The starting design was a minibinder of 80 residues, modelled with its first and fifth helices lying against the target, a PASTA domain-containing protein from Acidimicrobiales, or possibly one domain of it. Every structure and binding effect I describe came from prediction, and none from measurement.

The target sequence: MEGLREADAVAALTDIDLEVNVRAESLPAFSPNDGRVISQSPTPDSEVDLGTRVTIVIGRAEDPNG

The starting design: SSTDEFKEIIKSFKAFAKNPKAISSVEALEDAISILEGILSSPAAKNYSDVEKFVLRAMITWLKKQLAKVKAKEGEEKGQ

Computed backbone of the complex, before any changes:
């Protein structure tokens, strides 16, 4: 399953009162994960309370050489 | 799309969580937990991203904590 786009991930997390930190990580050009969540902390199968801070890492595809 | 379906789940959870009678009812809380756990254990889970599944699990955790609080109060009032 592809990761959510940044806006959708932030909305989902904040809608249930989780705090969100967003970080970015470079991906190769043409990555299908450009603009999408590529990892999170805590891990997806963690048990957390509402109000927990969640860090999501968004992929940013590099510019292709033209 | 799975994102649209997920937004409806969120909307329903928020309405439930704001309803004082629902969050004080063992039966309502158990039903809500069963629905969400069913989604995660079903083939429909393939339609959700890791973030969306994480959110569903966070909702379940919150509901289970509310349920435990309600059951503890029942135990105090009725004896063990």
């Amino acid at each position: 399953m592809e990761g959510l786009r940044e806006a959708d991930a932030v909305a989902a997390l904040t809608d249930i009162d989780l705090e969100v930190n967003v970080r970015a990580e470079s991906l190769p050009a043409f990555s299908p994960n450009d603009g999408r969540v590529i990892s999170q902390s805590p891990t997806p199968d963690s048990e957390v309370d509402l109000g927990t801070r969640v860090t999501i890492v968004i992929g940013r595809a590099e510019d292709p050489n033209g | 799309s799975s994102t649209d379906e997920f937004k409806e789940i969120i909307k329903s959870f928020k309405a439930f969580a704001k309803n004082p009678k629902a969050i004080s009812s063992v039966e309502a809380l158990e039903d809500a937990i069963s629905i969400l756990e069913g989604i995660l254990s079903s083939p429909a889970a393939k339609n959700y991203s890791d973030v969306e599944k994480f959110v569903l699990r966070a909702m379940i955790t919150w509901l289970k904590k509310q349920l435990a609080k309600v059951k503890a109060k029942e135990g105090e009032e009725k004896g063990q």

The binder's first helix rested on a target helix, around Ala12, Asp15 and Ile16. The fifth helix covered a wider, largely hydrophobic surface, running from the target's Leu4 past Leu13 to the loops holding Pro44 and Leu50.

The first mutant had lysine in place of the binder's Ser49 and methionine in place of Ala58. The serine, in a loop, had skimmed the target's Met1 through Leu4, and the alanine, in the fifth helix, had grazed its Ile16, Leu18, Val48 and Leu50. Following these edits, the binder was predicted to bind much more weakly, and no reliable pose emerged. Methionine may have crowded a tight space, but the lysine could also have been responsible.

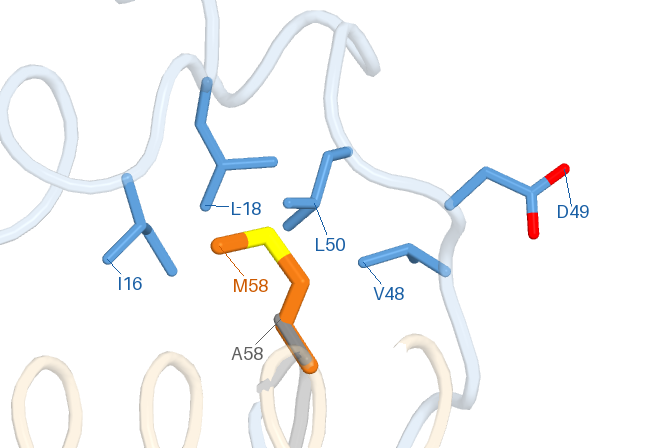
Methionine in place of Ala58, laid onto the parent's pose near target Ile16, Leu18, Val48 and Leu50, with the old side chain gray, the new one orange and target residues blue. These views use one predicted model apiece and draw its polar contacts as dashes; only those that persist from model to model count as bonds in the text.

Next came valine in place of Phe6, a first-helix residue that lay against the target's Ala12. Against the parent sequence, meaning the best design so far, this mutant lost on predicted affinity. Its placement was uncertain, but I suspect valine was too short to cover the surface that the ring had reached.

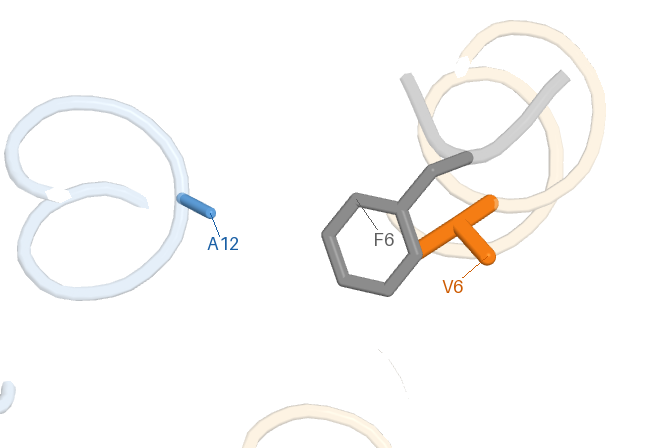
Valine in place of Phe6, beside target Ala12.

Methionine in place of Phe13 was paired with arginine in place of Ser49. The first-helix ring had leaned on the target's Ile16, while the serine had only brushed the start of the target chain. The pair made the binder less sticky in the model and left it without a dependable pose. Both mutants with a long, positive residue at 49 had now suffered, though each carried another plausible cause.

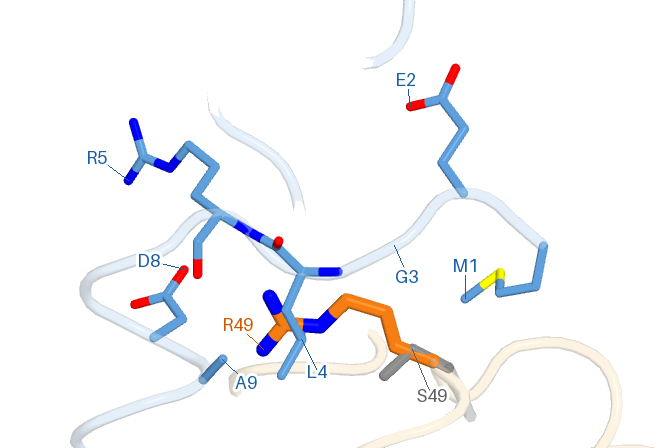
Arginine in place of Ser49, laid onto the parent's pose near target Met1 through Arg5, Asp8 and Ala9.

Then we had alanine in place of Phe54, which reached from the fifth helix in among the target's Leu13, Leu18, Gln40, Pro42, Pro44, Val48 and Val54. After this edit, predicted binding was far weaker, and the binder could not be placed with confidence. A methyl group presumably left that hydrophobic pocket nearly empty, suggesting that the ring was an anchor.

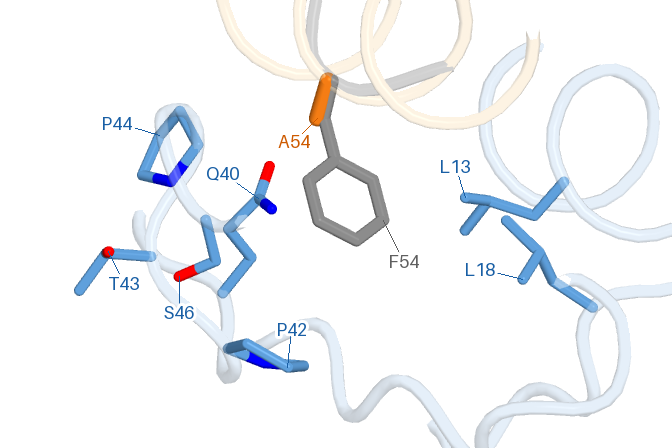
Alanine in place of Phe54, among target residues including Leu13, Leu18, Gln40, Pro42 and Pro44.

Glutamate in place of Lys46 reversed a charge in the binder's fourth helix, where the lysine had only glanced off the target's Met1. This mutant roughly tied with the parent sequence on computed affinity. The glutamate made no lasting target contact, so the position probably lay too far out for its charge to matter.

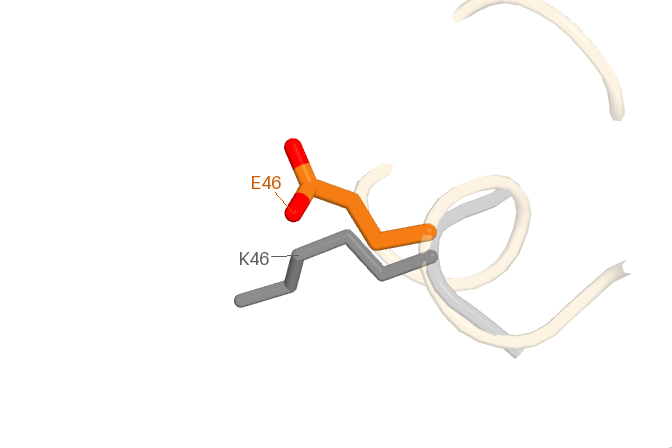
Glutamate in place of Lys46, with no target residue close enough to be drawn.

Aspartate in place of Glu52 shortened a fifth-helix side chain that had rested on the target's Leu4. The edit left the modelled binder far less sticky, with no trustworthy pose. Since the charge was unchanged, the likelier causes were lost reach and aspartate's poorer fit in a helix.

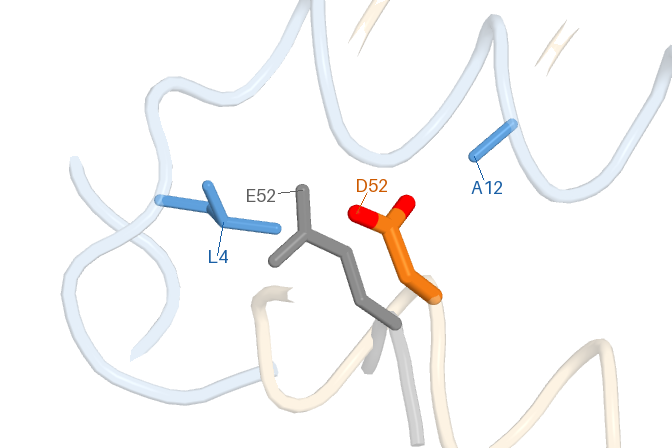
Aspartate in place of Glu52, near target Leu4 and Ala12.

In the first helix, asparagine in place of Lys7 replaced a residue that had just reached the target's Asp8. With this edit, the binder was expected to bind much more weakly, and its position was unresolved. So faint a contact hardly explained that, although losing a positive charge beside an acidic target, or weakening the helix, might have contributed.

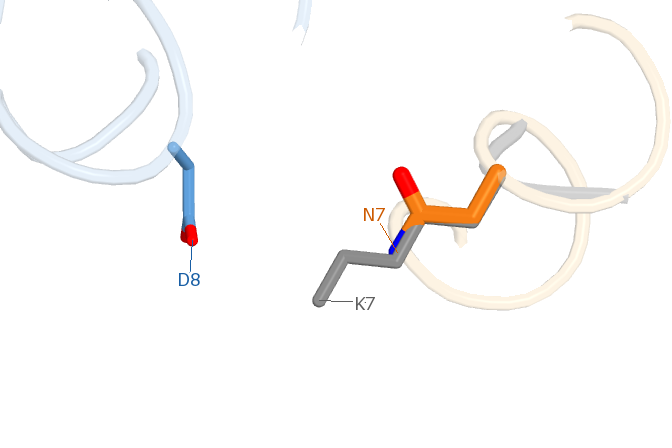
Asparagine in place of Lys7, near target Asp8.

Nearby came tyrosine in place of Thr3, which had lightly touched the target's Leu4 and Asp8. The mutant came out about level with the parent sequence on predicted affinity. Tyrosine settled against both residues and hydrogen-bonded to the backbone of Asp8. Extra contacts thus brought no clear gain, perhaps because they sat at the exposed rim.

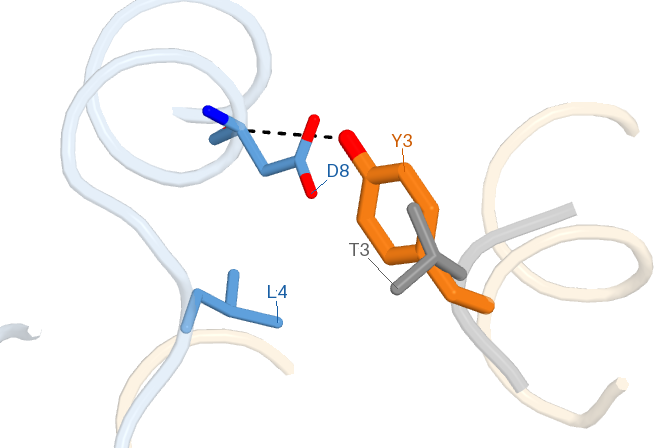
Tyrosine in place of Thr3, beside target Leu4 and Asp8.

Arginine in place of Lys46 arrived together with proline in place of Ala58. The lysine had been just within reach of the target's Met1, and the alanine of its Ile16, Leu18, Val48 and Leu50. Together, the edits made the binder much less sticky in the prediction, and no convincing pose remained. Proline was my suspect, since it disrupts helices and position 46 had tolerated a charge reversal, but it was never tested alone.

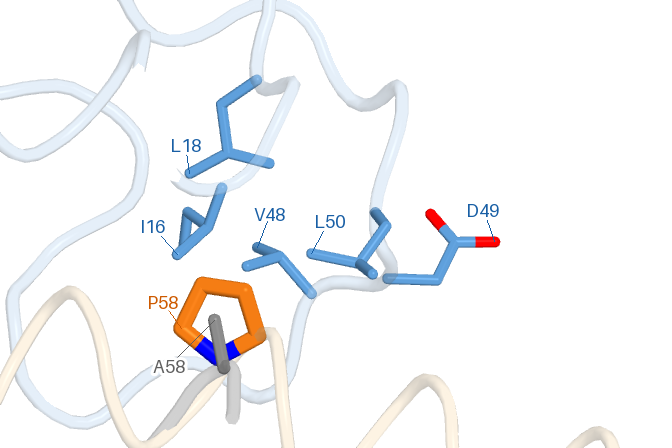
Proline in place of Ala58, near target Ile16, Leu18, Val48, Asp49 and Leu50.

Another mutant combined leucine in place of Thr3 with tyrosine in place of Trp62. The threonine had grazed the target's Leu4 and Asp8, and the fifth-helix tryptophan had lain on its Leu50. Following this pair, predicted binding was far stronger, and both edits entered the parent sequence. The contacts were essentially unchanged and did not explain the gain. Leucine may have steadied the first helix, or the smaller ring may have fitted better, but neither edit could be credited separately.

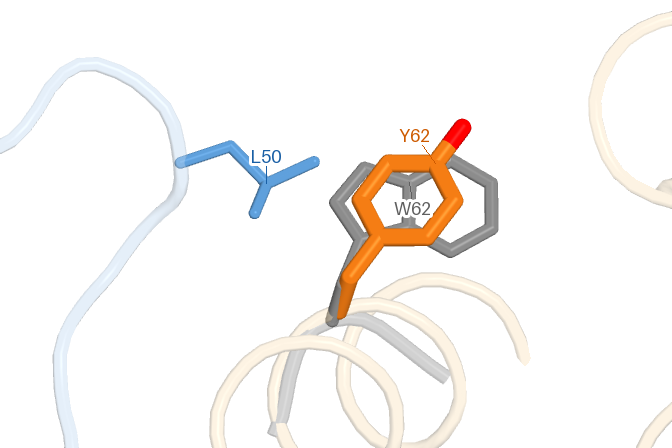
Tyrosine in place of Trp62, beside target Leu50.

On that new parent, arginine in place of Lys65 altered a fifth-helix residue that formed a salt bridge with the target's Asp49. The mutant fell behind on computed affinity. Arginine kept the bridge and also pressed against Asp49, so the contacts offered no explanation for the loss.

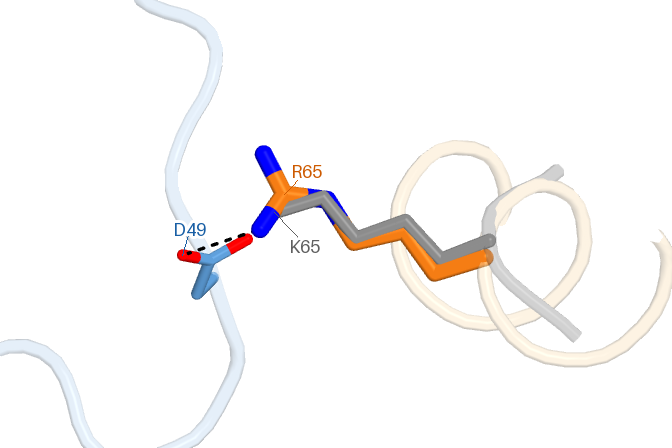
Arginine in place of Lys65, beside target Asp49.

Isoleucine in place of Glu52 put a hydrophobic residue where the glutamate had met the target's Leu4. This rendered the modelled binder far less sticky, even though isoleucine still lay against Leu4. Evidently that contact was not enough. Since aspartate had also fared badly, the position may have needed glutamate's combination of length and charge.

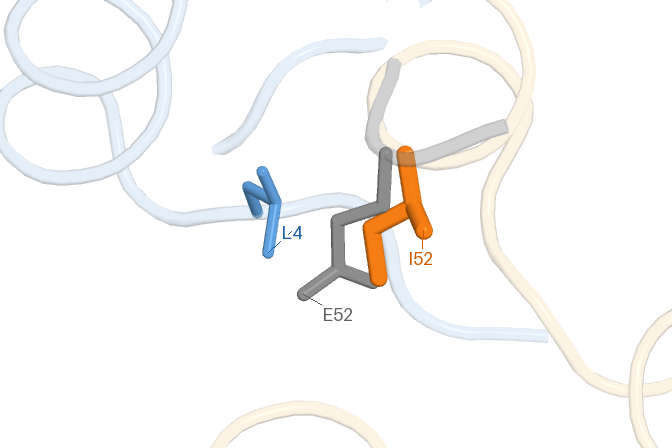
Isoleucine in place of Glu52, beside target Leu4.

Threonine in place of Leu3 restored the original residue near the target's Leu4 and Asp8. With it came alanine in place of Val55, a fifth-helix residue seated on the target's Ala12, Leu13 and Ile16. After these edits, the binder was predicted to bind much more weakly and had no reliable pose. Alanine probably left a hydrophobic gap, though giving up the leucine may also have been costly.

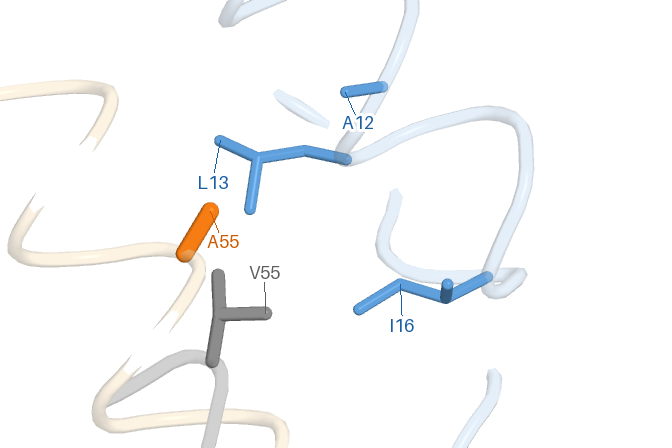
Alanine in place of Val55, near target Ala12, Leu13 and Ile16.

We then had leucine in place of Val51 and isoleucine in place of Val55, both in the fifth helix. The first valine had contacted the target's Leu4, Ala9, Leu13 and Val37, and the second its Ala12, Leu13 and Ile16. Against the parent sequence, this mutant lost on predicted affinity. Leucine let go of Leu4, isoleucine kept the old partners, and the binder's Phe54 traded the target's Leu13 for Ser46. Enlarging both neighbors may have overfilled the space.

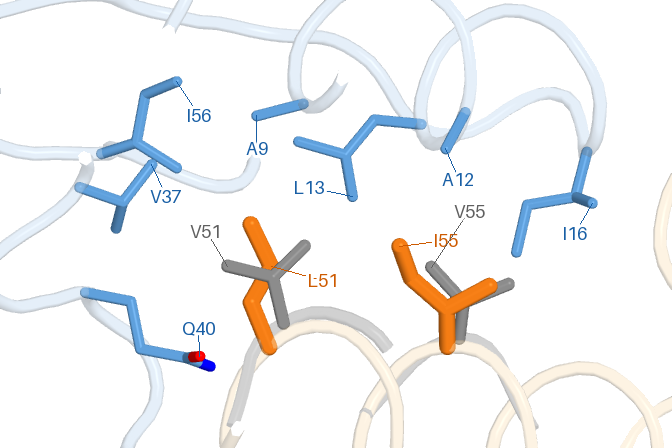
Leucine in place of Val51 and isoleucine in place of Val55, near target residues including Ala9, Ala12, Leu13, Ile16 and Val37.

Leucine in place of Val51 was also tried alone, at that same patch around the target's Ala9 and Leu13. It made the binder stickier in the model and joined the parent sequence. Leucine held Ala9 and Leu13 but released Leu4 and Val37, while the binder's Phe54 lost the target's Leu13 and Val55 lost Ala12. A shorter contact list did not explain the gain, though leucine may have fitted more snugly or favored the helix. The comparison did identify isoleucine at 55 as the previous mutant's liability.

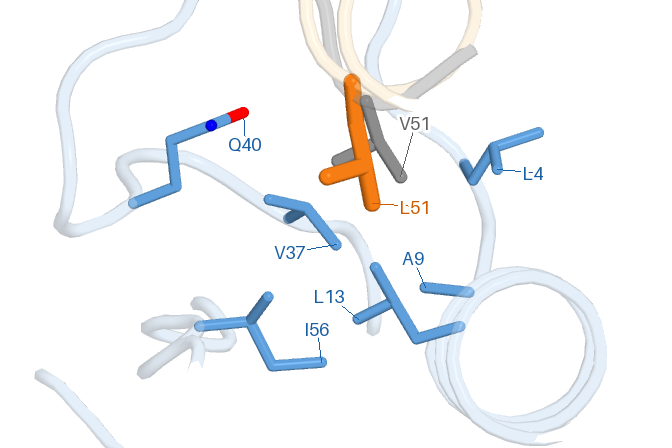
Leucine in place of Val51, near target residues including Leu4, Ala9, Leu13, Val37 and Ile56.

Arginine in place of Ala17 lengthened a first-helix residue that had made no consistent target contact. Following this edit, predicted binding was stronger, and the arginine was kept. It formed a salt bridge with the target's Asp17 and lay along its Leu50, which the binder's Phe13 now also touched. The long side chain apparently suited a spot where an acid adjoined a hydrophobic surface.

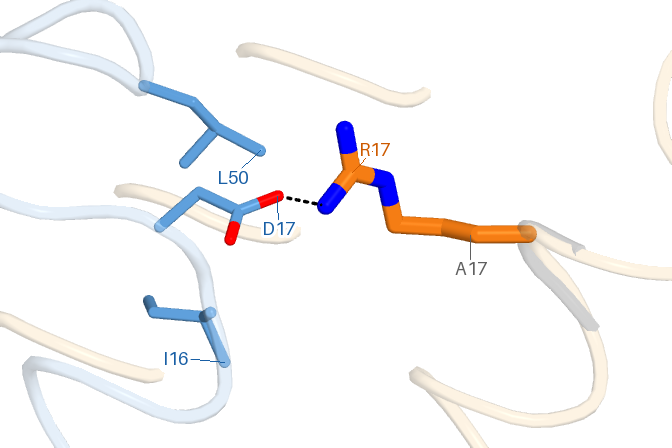
Arginine in place of Ala17, near target Ile16, Asp17 and Leu50.

That mutant was the best overall, carrying Leu3, Arg17, Leu51 and Tyr62. Its modelled interface was confident, and its predicted binding was far stronger than at the start.

The final design: SSLDEFKEIIKSFKAFRKNPKAISSVEALEDAISILEGILSSPAAKNYSDLEKFVLRAMITYLKKQLAKVKAKEGEEKGQ

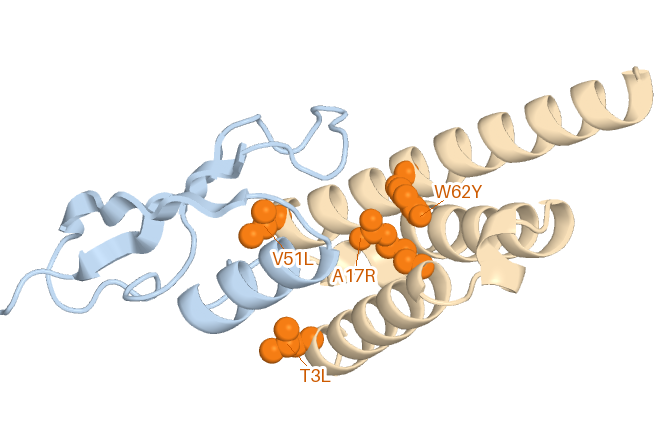
The whole final complex, with the target pale blue, the binder pale orange and side chains that differ from the start as orange spheres.

So what did this target want? The predictions favored a closely fitted hydrophobic center. The binder's Phe54 supplied a large ring by the target's Pro44, Val48 and Val54, with Leu51 on the target's Ala9 and Leu13 and Val55 on its Ile16. The first helix added Phe6 against the target's Ala12 and Phe13 against its Ile16 and Leu50. Leucine at binder position 3 and tyrosine at 62 were favored as a pair.

Around that center, the favored design met acids with positive side chains: the binder's Lys7, Lys14, Arg17 and Lys65 paired with the target's Asp8, Asp15, Asp17 and Asp49, respectively. Binder position 52 preferred glutamate to either replacement tried.

The predictions argued against shrinking the binder's rings at 6 and 54, and against asparagine at 7, isoleucine at 55 beside Leu51, or arginine at 65. More tentatively, because these edits came in pairs, they discouraged methionine at 13, long positive residues at 49, alanine at 55, and methionine or proline at 58. Throughout, side-chain size and shape seemed to matter more to predicted binding than simply touching more of the target.